# Designing a minibinder for a Vitiosangium polyketide cyclase

Target, a polyketide cyclase from Vitiosangium sp.: MSFQTCPTDIFEASAEHIWELLTTPRLYEEWVDARLLNGPERPLVAGDRLILGAGPGHRLKVVFDVLRLVPKEEVVLDVRLPFGVANHEVLRITPLGPRRCRVTYN

Starting binder: MKKIEFKGKRILNAIIYFLYDLYKKSGAKFSKKDVKEIKKFLEKIAKETGVTNFEFDPDKVLN

Predicted structure:
């Protein structure tokens, strides 16, 4: 028998708070070691794009394309890294209590 | 109150720093050997973290 392990975070924060962090472009700078270079000045919707400056001196561009949002439950992103590397991310948020939640990747 | 840190961010940073370091060592031009190193690194990350949905397009970096 084999199973896939998926990275999981447990946060002492509500699902609503985590949703806000993931869908508010300006807040990305507060939890990502990166600089927001371009993005909407409103909460994200499907079809939106964020451009972040990451890596040494925040000089390398990383592009996040928002593919799907299920409010407070799921964020699907295509992430384009420098040098032809890409990552498709599915983040799922599960409430564990009023001030506690789980986030899984993939 | 604890700072919110996503594991996905740490994985992304590790990849970005690896790519940058390899780019510098390559003299700012990836070879076919460097492409193999990138593939090996992404396989290592997938094995160590469980994140398996990375793609790499060598045509964007060769030439």
């Amino acid at each position: 028998m084999s199973f896939q392990t998926c990275p999981t975070d447990i946060f002492e924060a509500s699902a609503e708070h985590i949703w806000e962090l993931l869908t508010t472009p300006r807040l990305y700078e507060e939890w990502v070691d990166a600089r927001l270079l371009n993005g909407p000045e409103r909460p994200l919707v499907a079809g939106d794009r964020l451009i972040l400056g990451a890596g040494p001196g925040h000089r390398l561009k990383v592009v996040f394309d928002v593919l799907r949002l299920v409010p407070k439950e799921e964020v699907v992103l295509d992430v384009r890294l420098p040098f032809g590397v890409a990552n498709h991310e599915v983040l799922r948020i599960t409430p564990l209590g009023p001030r506690r939640c789980r986030v899984t990747y993939n | 109150m604890k700072k919110i840190e996503f594991k996905g961010k740490r994985i992304l940073n590790a990849i970005i720093y690896f790519l940058y370091d390899l780019y510098k060592k390559s003299g700012a031009k990836f070879s076919k050997k460097d492409v193999k190193e990138i593939k090996k690194f992404l396989e290592k990350i997938a094995k160590e973290t469980g994140v398996t949905n990375f793609e790499f397009d060598p045509d964007k970096v060769l030439n």

All structures and binding changes here come from a model's predictions, not from measurements.

## F56N

Problem: Binder strand residue F56 rests against target G84 and V85. How does asparagine fare there?

Solution: The mutant ranks far worse than the starting design, which remains the reference. No reliable pose emerges, possibly because a small amide cannot replace the ring's hydrophobic surface.

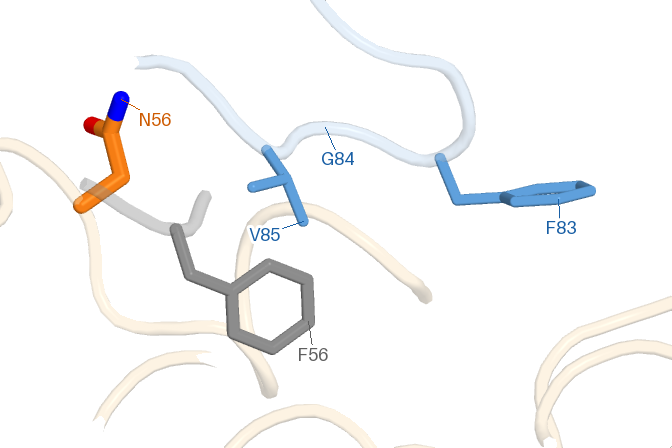
F56N overlaid on the earlier pose near target F83, G84 and V85, with the old side chain gray, the new one orange and target residues blue. Only one of the repeated predictions is pictured each time, with dashes for its possible hydrogen bonds; the text goes by what most predictions agree on, which may be fewer bonds.

## K3P

Problem: Binder loop residue K3 only grazes target E30. What does proline do?

Solution: The change is predicted to be very damaging, leaving the binding mode uncertain. Proline restricts the backbone and lacks an amide hydrogen, which may matter more than the lost contact.

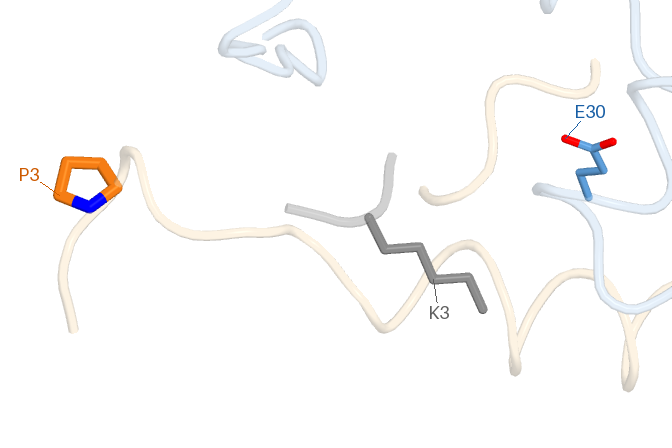
K3P overlaid on the earlier pose near target E30.

## E5S

Problem: Binder loop residue E5 brushes target D9 and F11. Does serine make a difference?

Solution: Predicted affinity rises, and this mutant becomes the reference. S5 is equally peripheral, but binder K9 trades target V32 for F64 and a salt bridge with E89. Removing negative charge near target D9 may help.

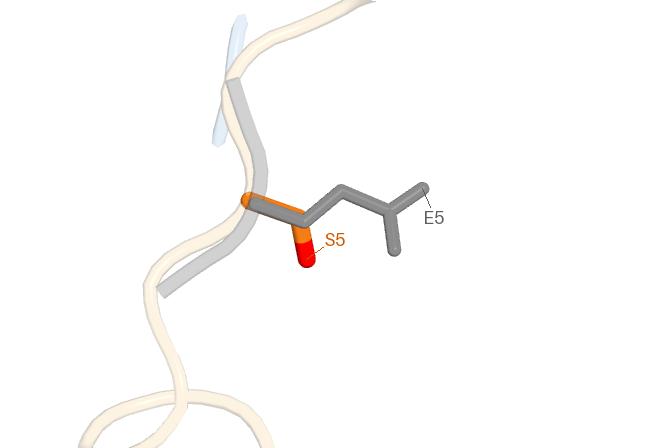
E5S, with no target residue close enough to draw.

## L12I/N53I

Problem: Binder helix residue L12 contacts target V79, L81 and N87, while loop residue N53 hydrogen-bonds with N87, H88 and N106. What follows from two isoleucines?

Solution: Predicted binding is much weaker. I12 exchanges target N87 for F64, I53 makes no hydrogen bonds, and binder K9 loses its salt bridge. Either change could be responsible.

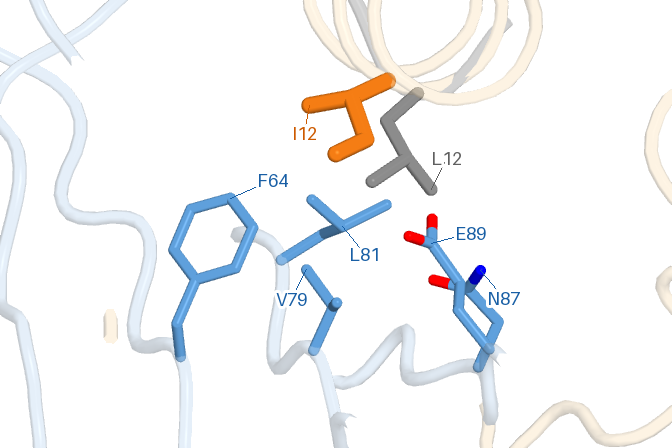
L12I among target F64, V79, L81, N87 and E89.

## F6M/L42I

Problem: Binder loop residue F6 nestles among target F11, I18, L22, W31 and Y105, and L42, in the second helix, meets V85. How does this hydrophobic pair of changes rank?

Solution: Far worse, with no dependable placement of the binder. Altered side-chain shape may disturb packing at either site.

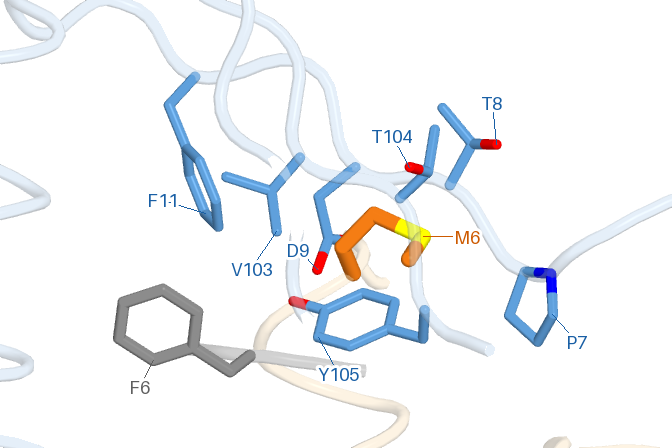
F6M overlaid on the earlier pose near target F11, V103 and Y105.

## E55V

Problem: Binder strand residue E55 forms a backbone hydrogen bond with target A86. What is expected of valine?

Solution: Predicted affinity falls. The backbone bond survives, but binder L12 and N53 lose interactions with target N87, suggesting a shift in the fit.

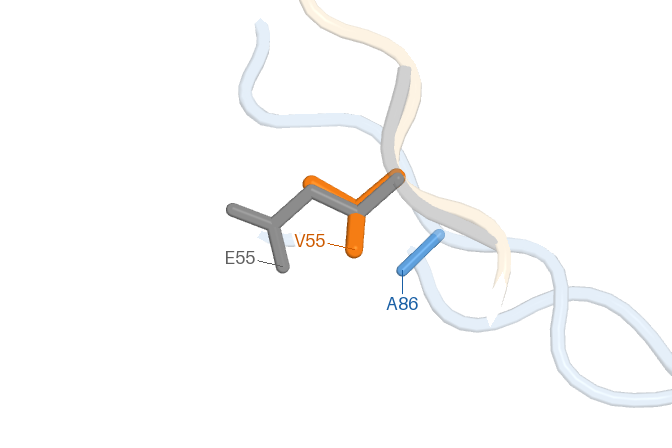
E55V beside target A86.

## I16V/N53K

Problem: Binder helix residue I16 touches target L81, and N53 bonds with N87, H88 and N106. How do valine and lysine compare?

Solution: The pair is predicted to be tolerated, and the reference stays. V16 meets target A54 and L60 instead, while K53 makes only glancing contact. The N53 hydrogen bonds therefore appear dispensable here.

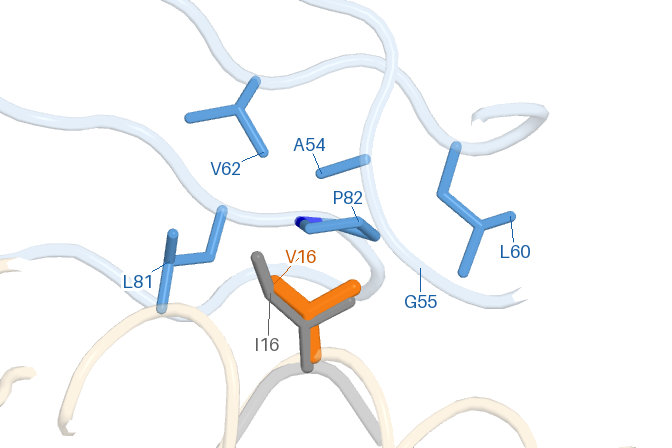
I16V near target A54, L60, V62 and L81.

## L12Q/E55V

Problem: Binder L12 lies against target V79, L81 and N87, and E55 pairs with the A86 backbone. What happens with glutamine and valine together?

Solution: The mutant ranks better and becomes the reference. Q12 keeps target L81 and hydrogen-bonds with E89, while V55 adds packing against A86. Since E55V alone ranks worse, L12Q makes the difference in this pairing, perhaps by suiting a site with both polar and nonpolar neighbors.

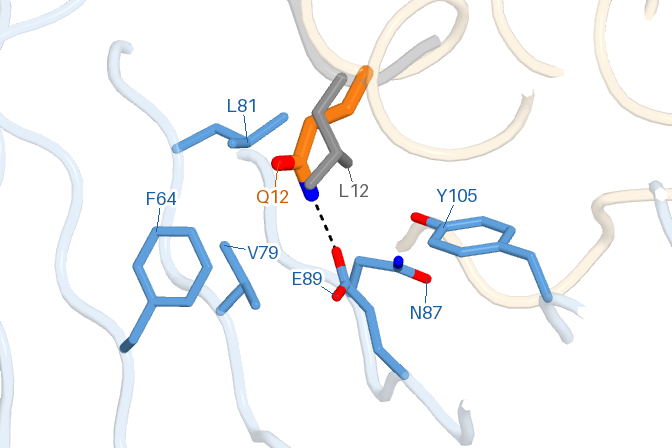
L12Q among target V79, L81, N87 and E89.

## I16Y

Problem: Binder I16 leans on target L81. What is the effect of tyrosine?

Solution: Predicted affinity falls sharply. Y16 reaches target A54, G55, L60, V62 and P82, bonding to the A54 backbone. However, binder Y17 loses target G55 and P56, and binder Y20 loses its bond to R59. The bulky ring probably displaces its neighbors.

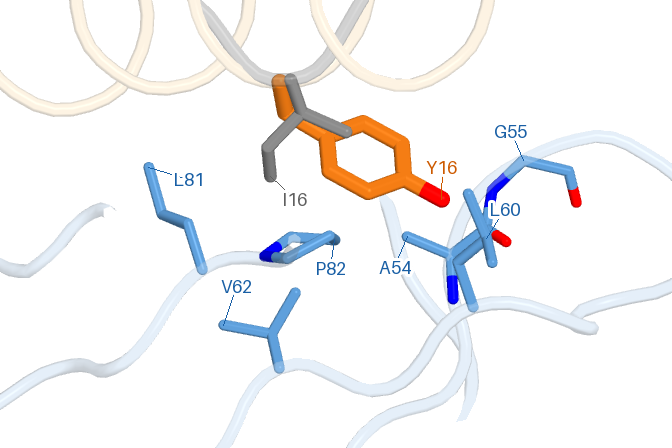
I16Y among target A54, G55, L60, V62, L81 and P82.

## Y17S

Problem: Binder helix residue Y17 covers target G55 and P56. How does serine rank?

Solution: It ranks worse. S17 makes no lasting contact, probably being too short to reach that loop, and the bond from binder Q12 to target E89 disappears.

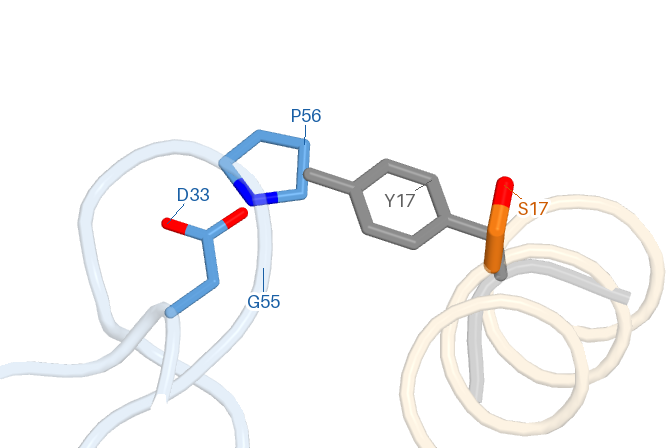
Y17S near target D33, G55 and P56.

## Y17F/K60G

Problem: Binder Y17 meets target G55 and P56, and K60, in the third helix, meets G84. What do phenylalanine and glycine bring?

Solution: Predicted binding is weaker. F17 preserves the ring's contacts, but G60 leaves the interface and binder Q12 again loses its bond. Glycine may loosen the helix, though the missing hydroxyl could also matter.

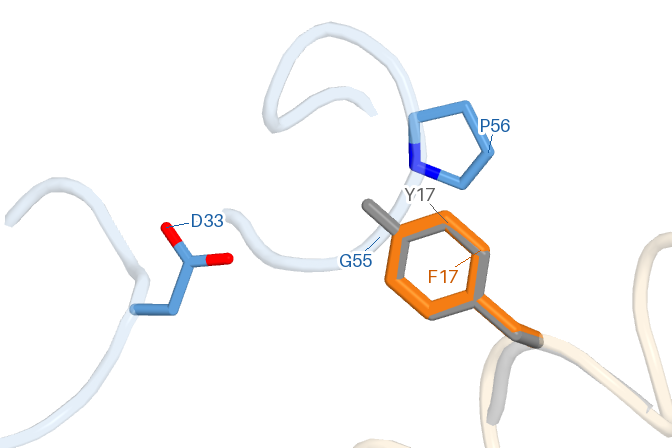
Y17F near target D33, G55 and P56.

## I16L/L19N

Problem: In the binder's first helix, I16 touches target L81, and L19 touches F83 and V85. How do leucine and asparagine fare?

Solution: The mutant ranks far worse and cannot be placed reliably. An amide may suit this nonpolar patch poorly, but neither change is tested alone.

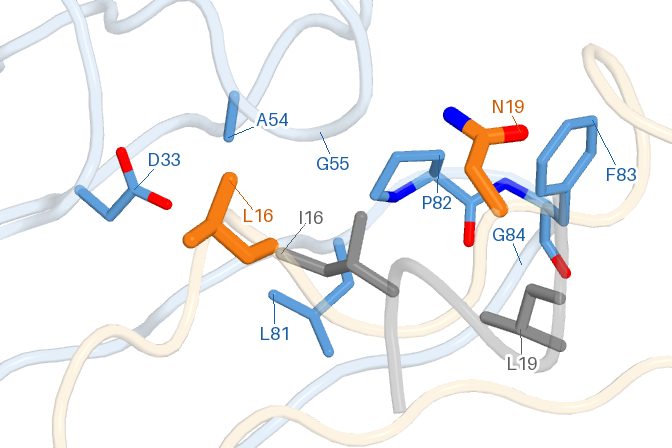
I16L/L19N overlaid on the earlier pose near target L81, P82, F83 and G84.

## N13V/F54Y

Problem: Binder helix residue N13 skims target D33, and strand residue F54 sits against L81 and N87. What comes of valine and tyrosine?

Solution: Together they are predicted to be highly damaging, and no trustworthy complex forms. The added hydroxyl might be hard to bury, or valine might strain the helix.

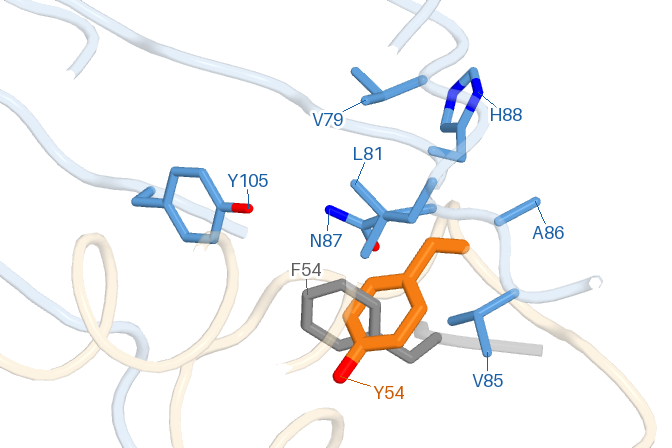
F54Y overlaid on the earlier pose near target V79, L81, V85 and N87.

## R10L

Problem: Binder helix residue R10 has marginal contact with target D9. Does leucine alter the ranking?

Solution: Yes, it ranks worse. L10 has no persistent partner, and binder Q12 loses its bond to target E89. Positive charge near target D9 may be useful even without close contact.

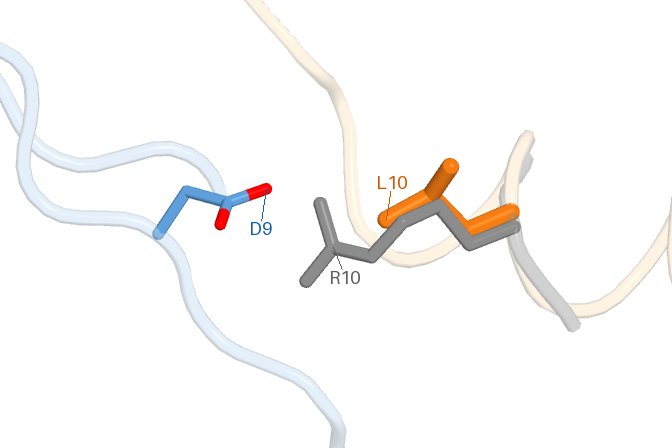
R10L near target D9.

## F6M/N53M

Problem: Binder F6 now contacts target F11, I18, L22, W31 and V103, and N53 bonds to the H88 and N106 backbones. What do two methionines do?

Solution: Predicted affinity is about unchanged, so the reference stays. M6 keeps those contacts except I18, and M53 rests against target H88. This casts suspicion on L42I in the earlier F6M mutant, although the backgrounds differ.

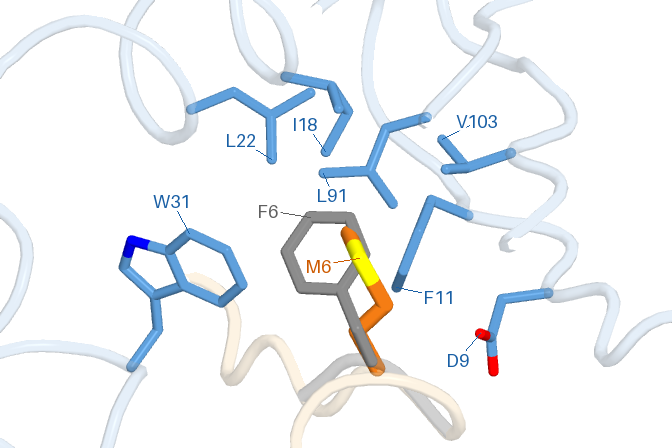
F6M among target F11, I18, L22, W31 and V103.

## I4Y/L19T

Problem: Binder loop residue I4 contacts target F11, I18 and L21, and L19 contacts F83 and V85. How do tyrosine and threonine compare?

Solution: The pair is predicted to be advantageous and becomes the reference. Y4 keeps the old partners, adds packing and a hydrogen bond with target H17, and bonds backbone to backbone with E30. T19 retains only F83. Binder N13 gains a bond to target D33, while Q12 loses its bond to E89, which thus seems inessential. Y4 plausibly drives the gain, but is not tested alone.

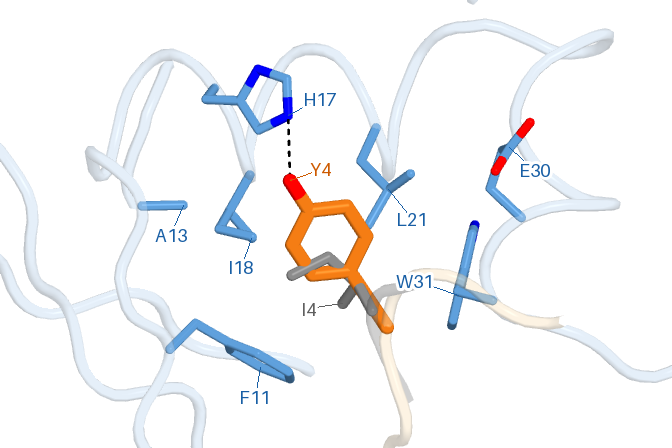
I4Y among target F11, H17, I18, L21 and E30.

## The final design

The best design carries I4Y/E5S/L12Q/L19T/E55V, ranks far better than the start and has a confidently predicted interface.

Final binder: MKKYSFKGKRIQNAIIYFTYDLYKKSGAKFSKKDVKEIKKFLEKIAKETGVTNFVFDPDKVLN

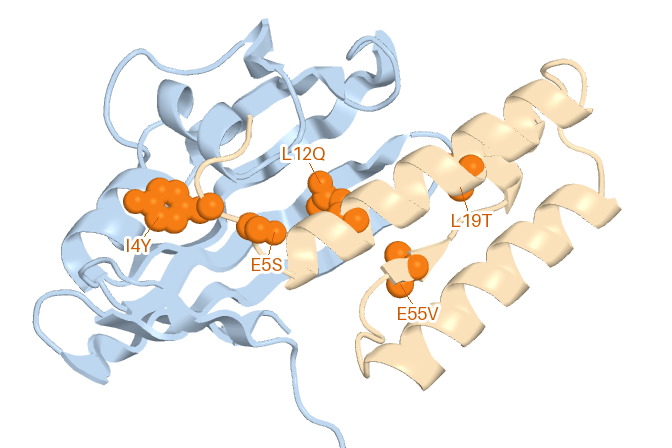
The final complex, with the target pale blue, the binder pale orange and side chains that differ from the start as orange spheres.

## What the predictions favor

The predictions favor large side chains at binder positions 4 and 6, against the hydrophobic patch around target F11, L21 and W31. Tyrosine at 4 also reaches target H17, and phenylalanine or, in one pairing, methionine serves at 6.

Along the binder's first helix, they favor K9 near target E89, R10 near D9, glutamine at 12 alongside V55, a modest aliphatic residue at 16 and a ring at 17 over target P56. The binder's strand region pairs with the backbone of target G84 and A86 and is best left with F54 and F56, while position 53 appears more permissive.

Changes to avoid are proline at binder position 3, a return to glutamate at 5, leucine at 10, tyrosine at 16, serine at 17 and asparagine at 56. L12I/N53I, F6M/L42I, Y17F/K60G, I16L/L19N and N13V/F54Y are disfavored as pairs, with individual blame unresolved.